Interviewer: The target is a DUF952 domain-containing protein: MTGDVYKILPRDIWQAFSTEGELRLHGVDARDGFVHLSAADQLQETLQLHFAGHDNLVVAAFAVDGLGEGLRWEASRNGVAFPHYYGVLGMAQVTAHFDISHGPAGHVLPDALTQRIA

The starting nanobody is: QVQLQESGGGLVAAGGSLRLSCAASGNTFWIGIMGWYRQAPGKERELVASILNNGSTKYADSVKGRFTISRDNAKNTVYLAMASLKPEDTAVYYCAARETGYDDNDGTGPSDMDYWGQGTQVTVSS

Folding the sequences together gives this model.
Amino acid sequence: MTGDVYKILPRDIWQAFSTEGELRLHGVDARDGFVHLSAADQLQETLQLHFAGHDNLVVAAFAVDGLGEGLRWEASRNGVAFPHYYGVLGMAQVTAHFDISHGPAGHVLPDALTQRIA
Amino acid sequence: QVQLQESGGGLVAAGGSLRLSCAASGNTFWIGIMGWYRQAPGKERELVASILNNGSTKYADSVKGRFTISRDNAKNTVYLAMASLKPEDTAVYYCAARETGYDDNDGTGPSDMDYWGQGTQVTVSS
């Protein structure tokens, strides 16, 4: 419950978020009307399943305590609860961000992120 | 929006081979699943094969061992190699694509798909 939740973003969407100060809904977020986030133990599988082959990704961290009542844990893939945010994420809520590279064996997470989600 | 364009259908003798192609264009970043579906006259559209971004595949039992789905991510293109064709493989073949992300499941029923091609006829003569 405590700790961070994470958002995987294409770099161009991250750059727009940084410039505008608020994250606009894209892709399945726009489809569903809320922000899909990942818990620490969900991040790597989500990268593998839905972002395979995509480079130029940024992972942004958000503190659970900083998101408040808009953060809901709802059953989704395989009946597992995932964090969904009903509200507008702001750049001021980002606690850290990490560039994700893509090597021959898939995404390569920086050590700082790997230690956070371990 | 995403547009899908099939090619490679035609008439082939039983036991023959065909290779279908489907090129995706437009805003394809969020496409996580692509697949081939077929519909014979008087029948419902059914999954033939699907492939996820990570390379995982599914096949209808009726085509296992004879058909192979593959993708070229650089070209945003999916292929269906069809071998040992039978008259019962005669159908209109449709390419389809689904937007996925984050915590989505990997459902591949026809109602799960977001975009459809126009279809290409495959006819297998006895």

Designer: Every structure and every effect on binding here is computed, not measured.

Interviewer: Numbering each chain sequentially, can you tell me whether D103S with D104V, in the binder's CDR3, improves or worsens binding?

Designer: The pair is predicted to worsen it. Binder position 103 loses hydrogen bonds to the target's S76, R77 and H84, while 104 trades a salt bridge with target R31 for contact with L49. New contacts elsewhere apparently cannot replace this polar network.

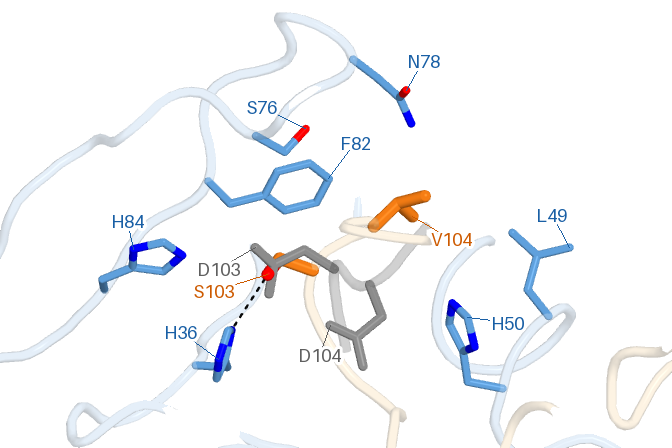
D103S and D104V near target S76, F82 and H84, with old side chains gray, new ones orange and target residues blue. Each close-up shows one of several predicted models, with close polar atoms joined by dashes; the text goes by what most predictions agree on, which may be fewer bonds.

Interviewer: Does F29W in CDR1, together with D103I, tend to improve or spoil binding?

Designer: It spoils predicted binding badly. Binder W29 keeps the phenylalanine's contacts and adds some, but I103 gives up the hydrogen bonds to target S76, R77 and H84. The pose also shifts, so blame is hard to assign.

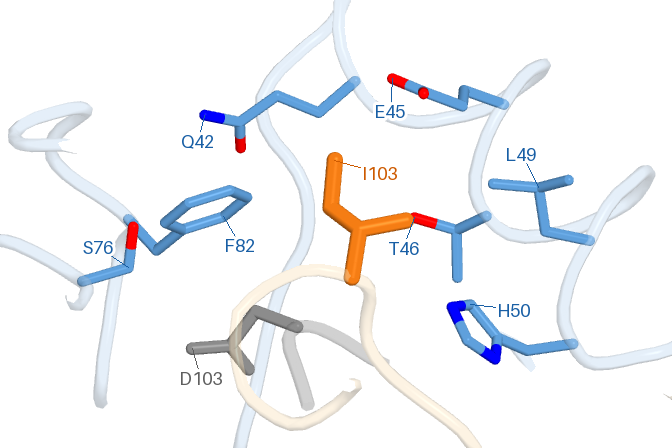
D103I near target E45, S76 and F82.

Interviewer: Could Y102L with D104G, both in CDR3, boost binding?

Designer: No, expected binding falls sharply. Binder Y102 lay among target K7, I8, V28, H36, T46 and F51, and binder D104 paired with target R31. The variant cannot be placed reliably, so its new contacts are unknown.

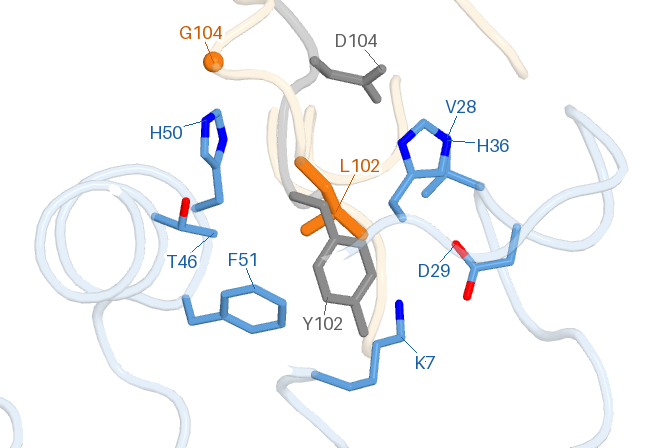
Y102L and D104G with target K7, V28, H36 and F51.

Interviewer: Is the CDR3 variant with E99F and T100I a stronger binder than the starting design?

Designer: Yes, it is predicted to be stronger and becomes the current lead. Binder E99 only grazed the target, whereas F99 rests against its G27, V28 and R31. Binder I100 exchanges a hydrogen bond to target H50 for packing against H50, F51 and H54. Better nonpolar coverage probably helps, though either substitution could be responsible.

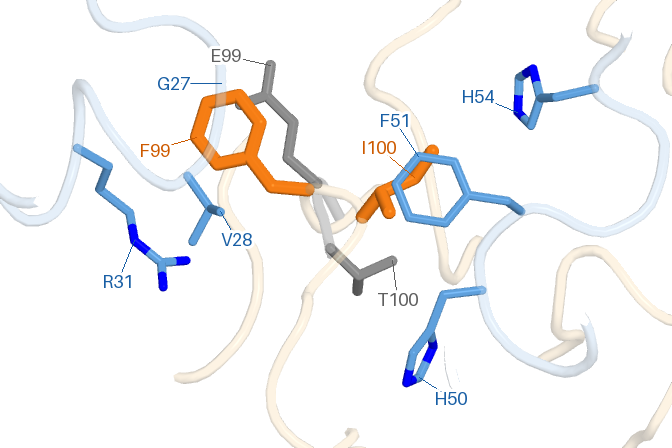
E99F and T100I with target V28, R31, H50 and F51.

Interviewer: Would a variant with W30K in CDR1 and G107K in CDR3 bind the target better or worse than the current lead?

Designer: Far worse, as modelled. The binder's W30 covered target P10, I13, H26 and G27, while lysine merely brushes G27. Binder K107 reaches target R77 but brings positive charges together. Lost packing and repulsion may both contribute.

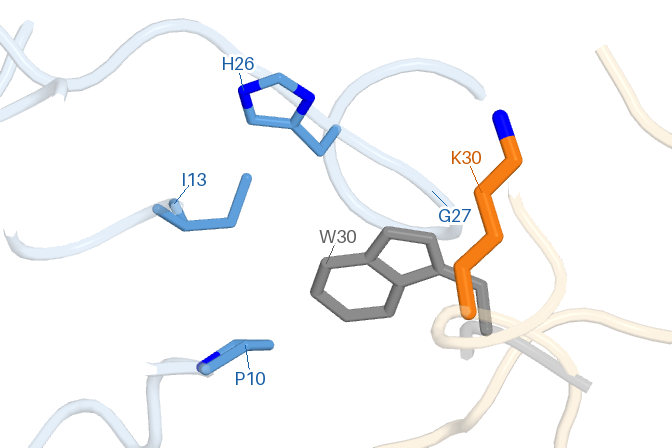
W30K with target P10, I13, H26 and G27.

Interviewer: Does N105G, in CDR3, improve or worsen binding?

Designer: It worsens predicted binding. The binder's asparagine leaned against target R77, while glycine only skims N78. That suggests side-chain contact with R77 is useful, although glycine may also loosen the loop.

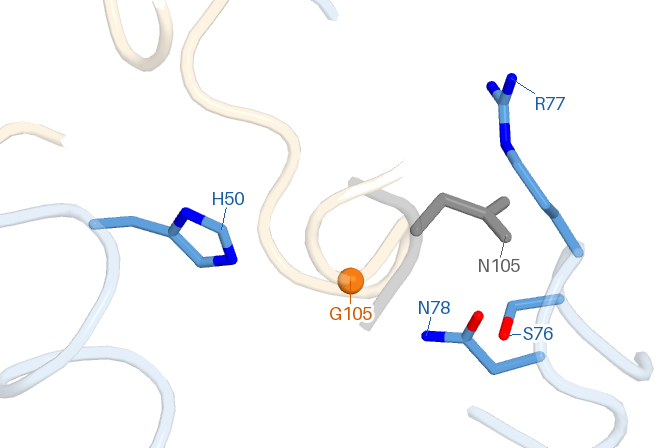
N105G near target R77 and N78.

Interviewer: Do I100W and G101N, in the same loop, tend to improve or spoil binding?

Designer: They are expected to spoil it severely. Binder W100 keeps target H50 and F51 but loses H54, and position 101, previously in faint contact, now meets target V28. Tryptophan might be too bulky here, but these modest contact changes don't explain so large a drop.

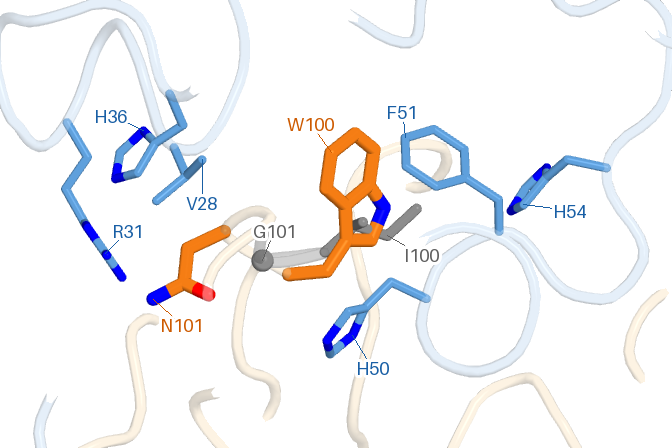
I100W and G101N with target V28, H50, F51 and H54.

Interviewer: Could Y102R with N105G strengthen binding?

Designer: No, modelled binding is greatly reduced. Of the tyrosine's target partners, arginine retains only V28, and its charge sits near the target's R31 and R77. Binder G105 makes a backbone hydrogen bond to target H50 but leaves R77. N105G was already unfavorable alone, and repulsion plausibly adds to that.

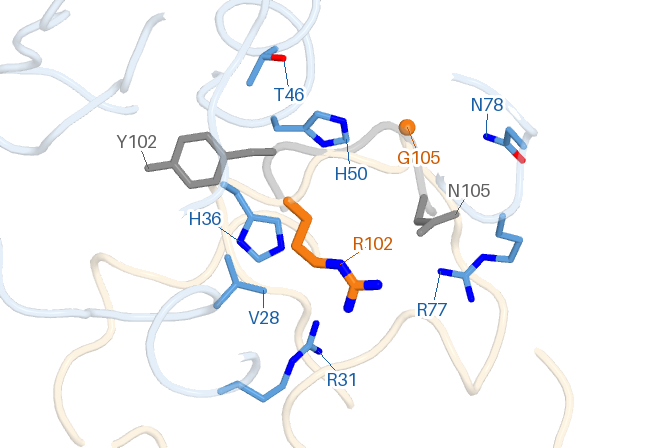
Y102R and N105G with target V28, R31, H50 and R77.

Interviewer: Is the Y102Q variant a stronger binder than the current lead?

Designer: No, it is predicted to be weaker. Glutamine lies against target K7, T46 and F51 but loses I8, V28 and H36, including the hydrogen bond to I8's backbone. It seems to fill this site less completely than the ring.

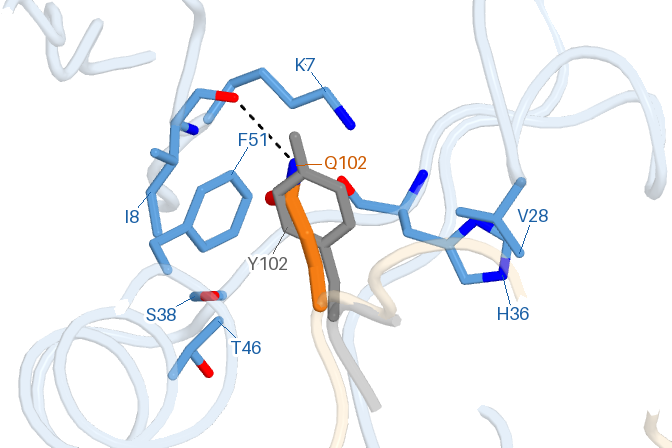
Y102Q among target K7, I8, T46 and F51.

Interviewer: Would Y102F with D112F, also in CDR3, bind better or worse?

Designer: Worse, by prediction. Binder F102 preserves most of the ring's packing, but without the hydroxyl it loses target K7 and the hydrogen bond to I8. Binder position 112 gives up a salt bridge with target R77 and scarcely reaches R31. Either loss could account for the result.

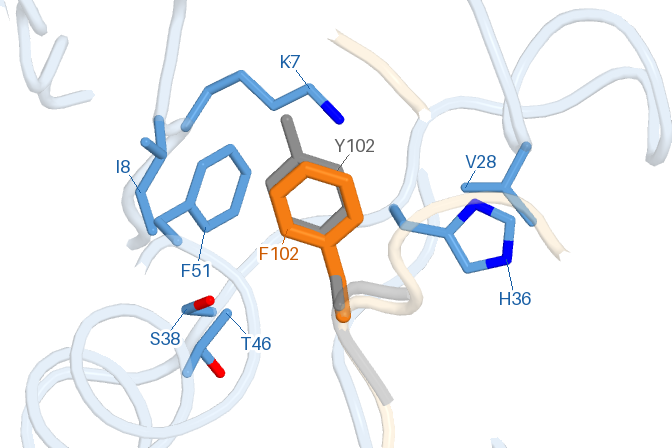
Y102F among target K7, I8, H36 and F51.

Interviewer: Can you tell me whether F99E with N105W improves or worsens binding?

Designer: Neither; the prediction looks neutral, so the lead stays. Binder E99 gives up packing against target V28 and R31 but hydrogen-bonds to V28's backbone. Binder W105 keeps target R77 and adds N78. A loss and a gain may be cancelling.

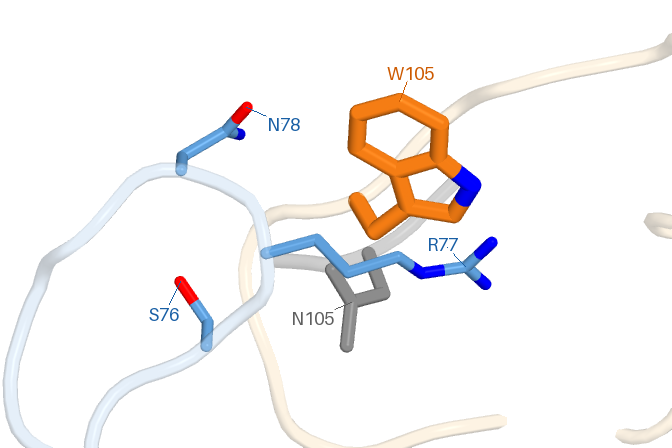
N105W beside target S76, R77 and N78.

Interviewer: Does W30Y with F99E tend to improve or spoil binding?

Designer: It tends to spoil computed binding. Binder Y30 only brushes target P10 and I13, losing H26 and G27, and binder E99 keeps just target G27. Both positions cover less surface, which is the likely cost.

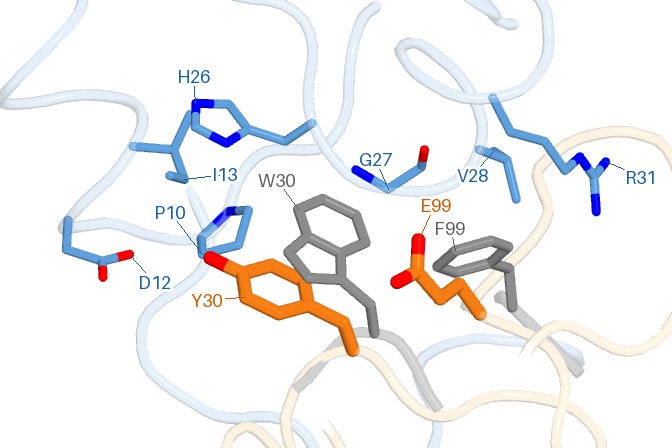
W30Y and F99E with target P10, I13, G27 and V28.

Interviewer: Could N105D boost binding?

Designer: Yes, it boosts predicted binding, and this variant becomes the current lead. Aspartate has nearly asparagine's shape, so it stays against target R77 while its charge adds a salt bridge. That probably explains the gain, even though binder I100 slips away from target H50.

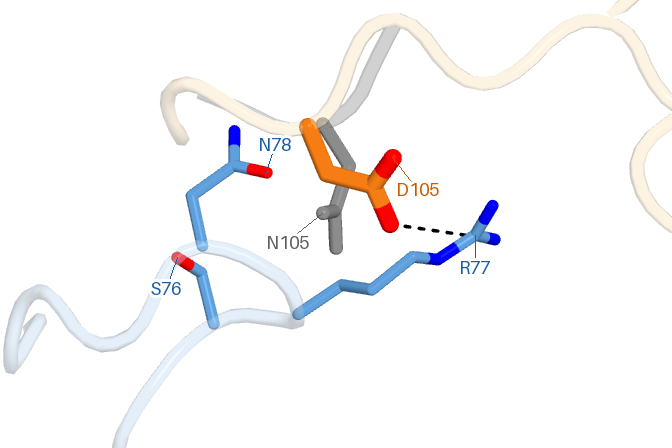
N105D beside target S76, R77 and N78.

Interviewer: Is a variant with L52A in CDR2 and G101N stronger than that lead?

Designer: Yes, it is modelled as stronger, and both substitutions are carried forward. Binder position 52 loses its faint contact with target L49, and N101, like the glycine, hardly touches the target. Binder F29 gains a backbone hydrogen bond to target H54, while binder I100 moves from target H54 to H50. These contacts don't clearly explain the gain, but G101N is evidently tolerated beside I100.

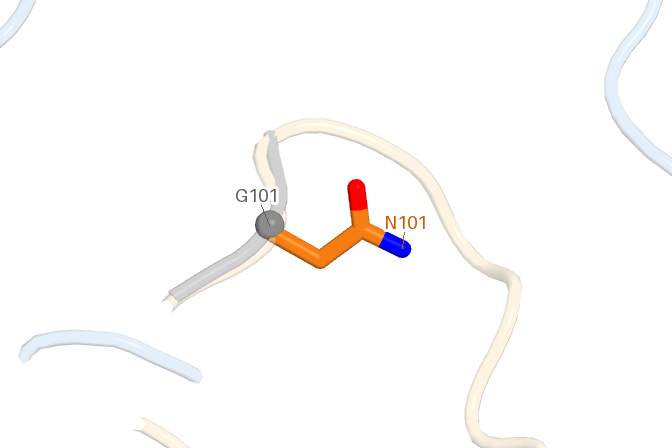
G101N, with no target residue close enough to be drawn.

Interviewer: Would F99E with D105T bind better or worse than the current lead?

Designer: It is expected to bind worse. Binder E99 again swaps packing against target V28 and R31 for a hydrogen bond to V28's backbone. Binder T105 abandons the salt bridge with target R77 and meets L49 and H50 instead. The replacements seem worth less than the originals.

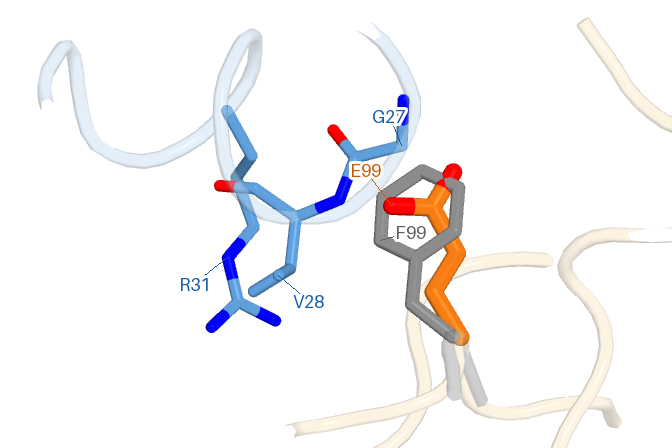
F99E beside target G27, V28 and R31.

Interviewer: Does Y102N improve or worsen binding?

Designer: It worsens predicted binding greatly. Asparagine touches target H36 and T46 and hydrogen-bonds to H36's backbone, but loses the bonds to K7 and I8 and the packing against V28 and F51. It is probably too short to span the site.

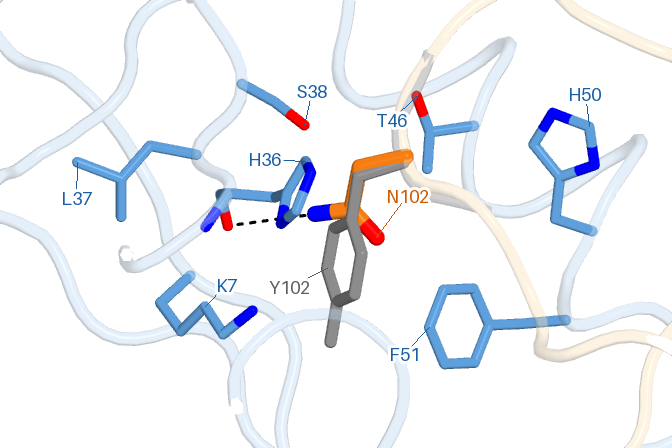
Y102N among target K7, H36, T46 and F51.

Interviewer: Do F99Y and D105Y tend to improve or spoil binding?

Designer: They seem to do neither in the prediction, and aren't kept. Binder Y99 covers the same target residues as phenylalanine. Binder Y105 stays against target R77, with a hydrogen bond replacing the salt bridge, so charge may not be the only way to engage that arginine.

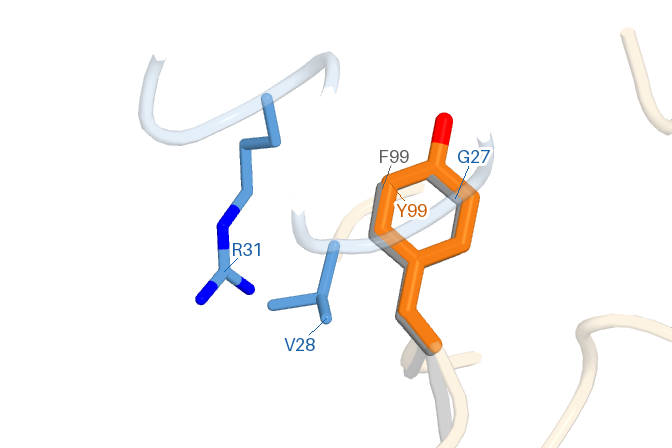
F99Y beside target G27, V28 and R31.

Interviewer: Could D103N boost binding?

Designer: No, predicted binding stays level, and the lead is unchanged. Asparagine loses contact with target S76 but keeps F82 and the backbone hydrogen bond to H50. The charge at binder position 103 appears dispensable in this lead.

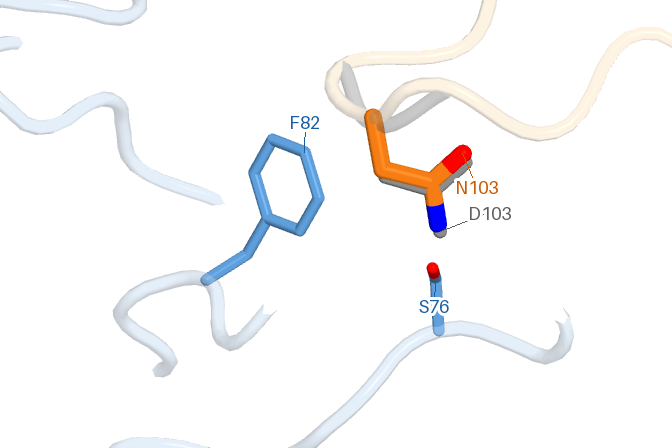
D103N beside target S76 and F82.

Interviewer: Which design comes out best overall?

Designer: The one carrying L52A, E99F, T100I, G101N and N105D. It is predicted to bind far better than the start, with a confidently modelled interface: QVQLQESGGGLVAAGGSLRLSCAASGNTFWIGIMGWYRQAPGKERELVASIANNGSTKYADSVKGRFTISRDNAKNTVYLAMASLKPEDTAVYYCAARFINYDDDDGTGPSDMDYWGQGTQVTVSS

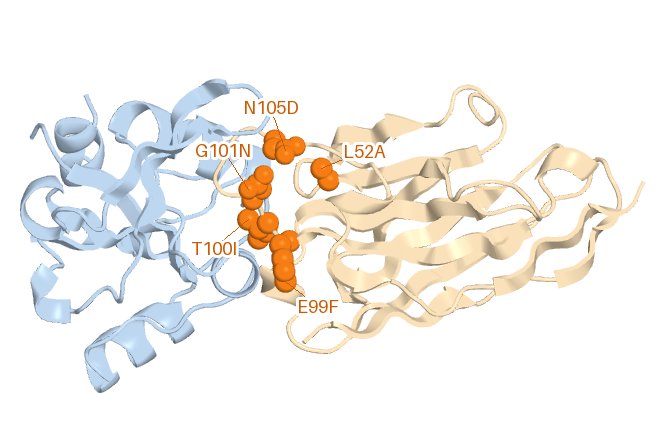
The final complex, with the target pale blue, the binder pale orange and side chains that differ from the start as orange spheres.

Interviewer: What does this target want from a binder?

Designer: The predictions most clearly favor tyrosine at binder position 102, with its ring against target V28, H36 and F51 and hydrogen bonds to K7 and I8. Every variant replacing it fares worse, though only glutamine and asparagine appear alone.

Around it, they favor aromatic and nonpolar coverage. The binder's F29 and W30 flank target P10, its phenylalanine or tyrosine at 99 lies over target G27, V28 and R31, and its I100 meets target H50 and F51.

They also favor engaging the target's arginines. Binder D105 and D112 pair with target R77, and binder D114 with target R31, although only D105's benefit is isolated. Aspartate or asparagine suits binder position 103, which joins D104 against target F82.

The predictions argue against small side chains at binder position 102 and glycine at 105. Less certainly, because these come from paired substitutions, they discourage shrinking W30, putting tryptophan at 100, making 103 or 104 nonpolar, and adding positive charge near the target's R31 and R77.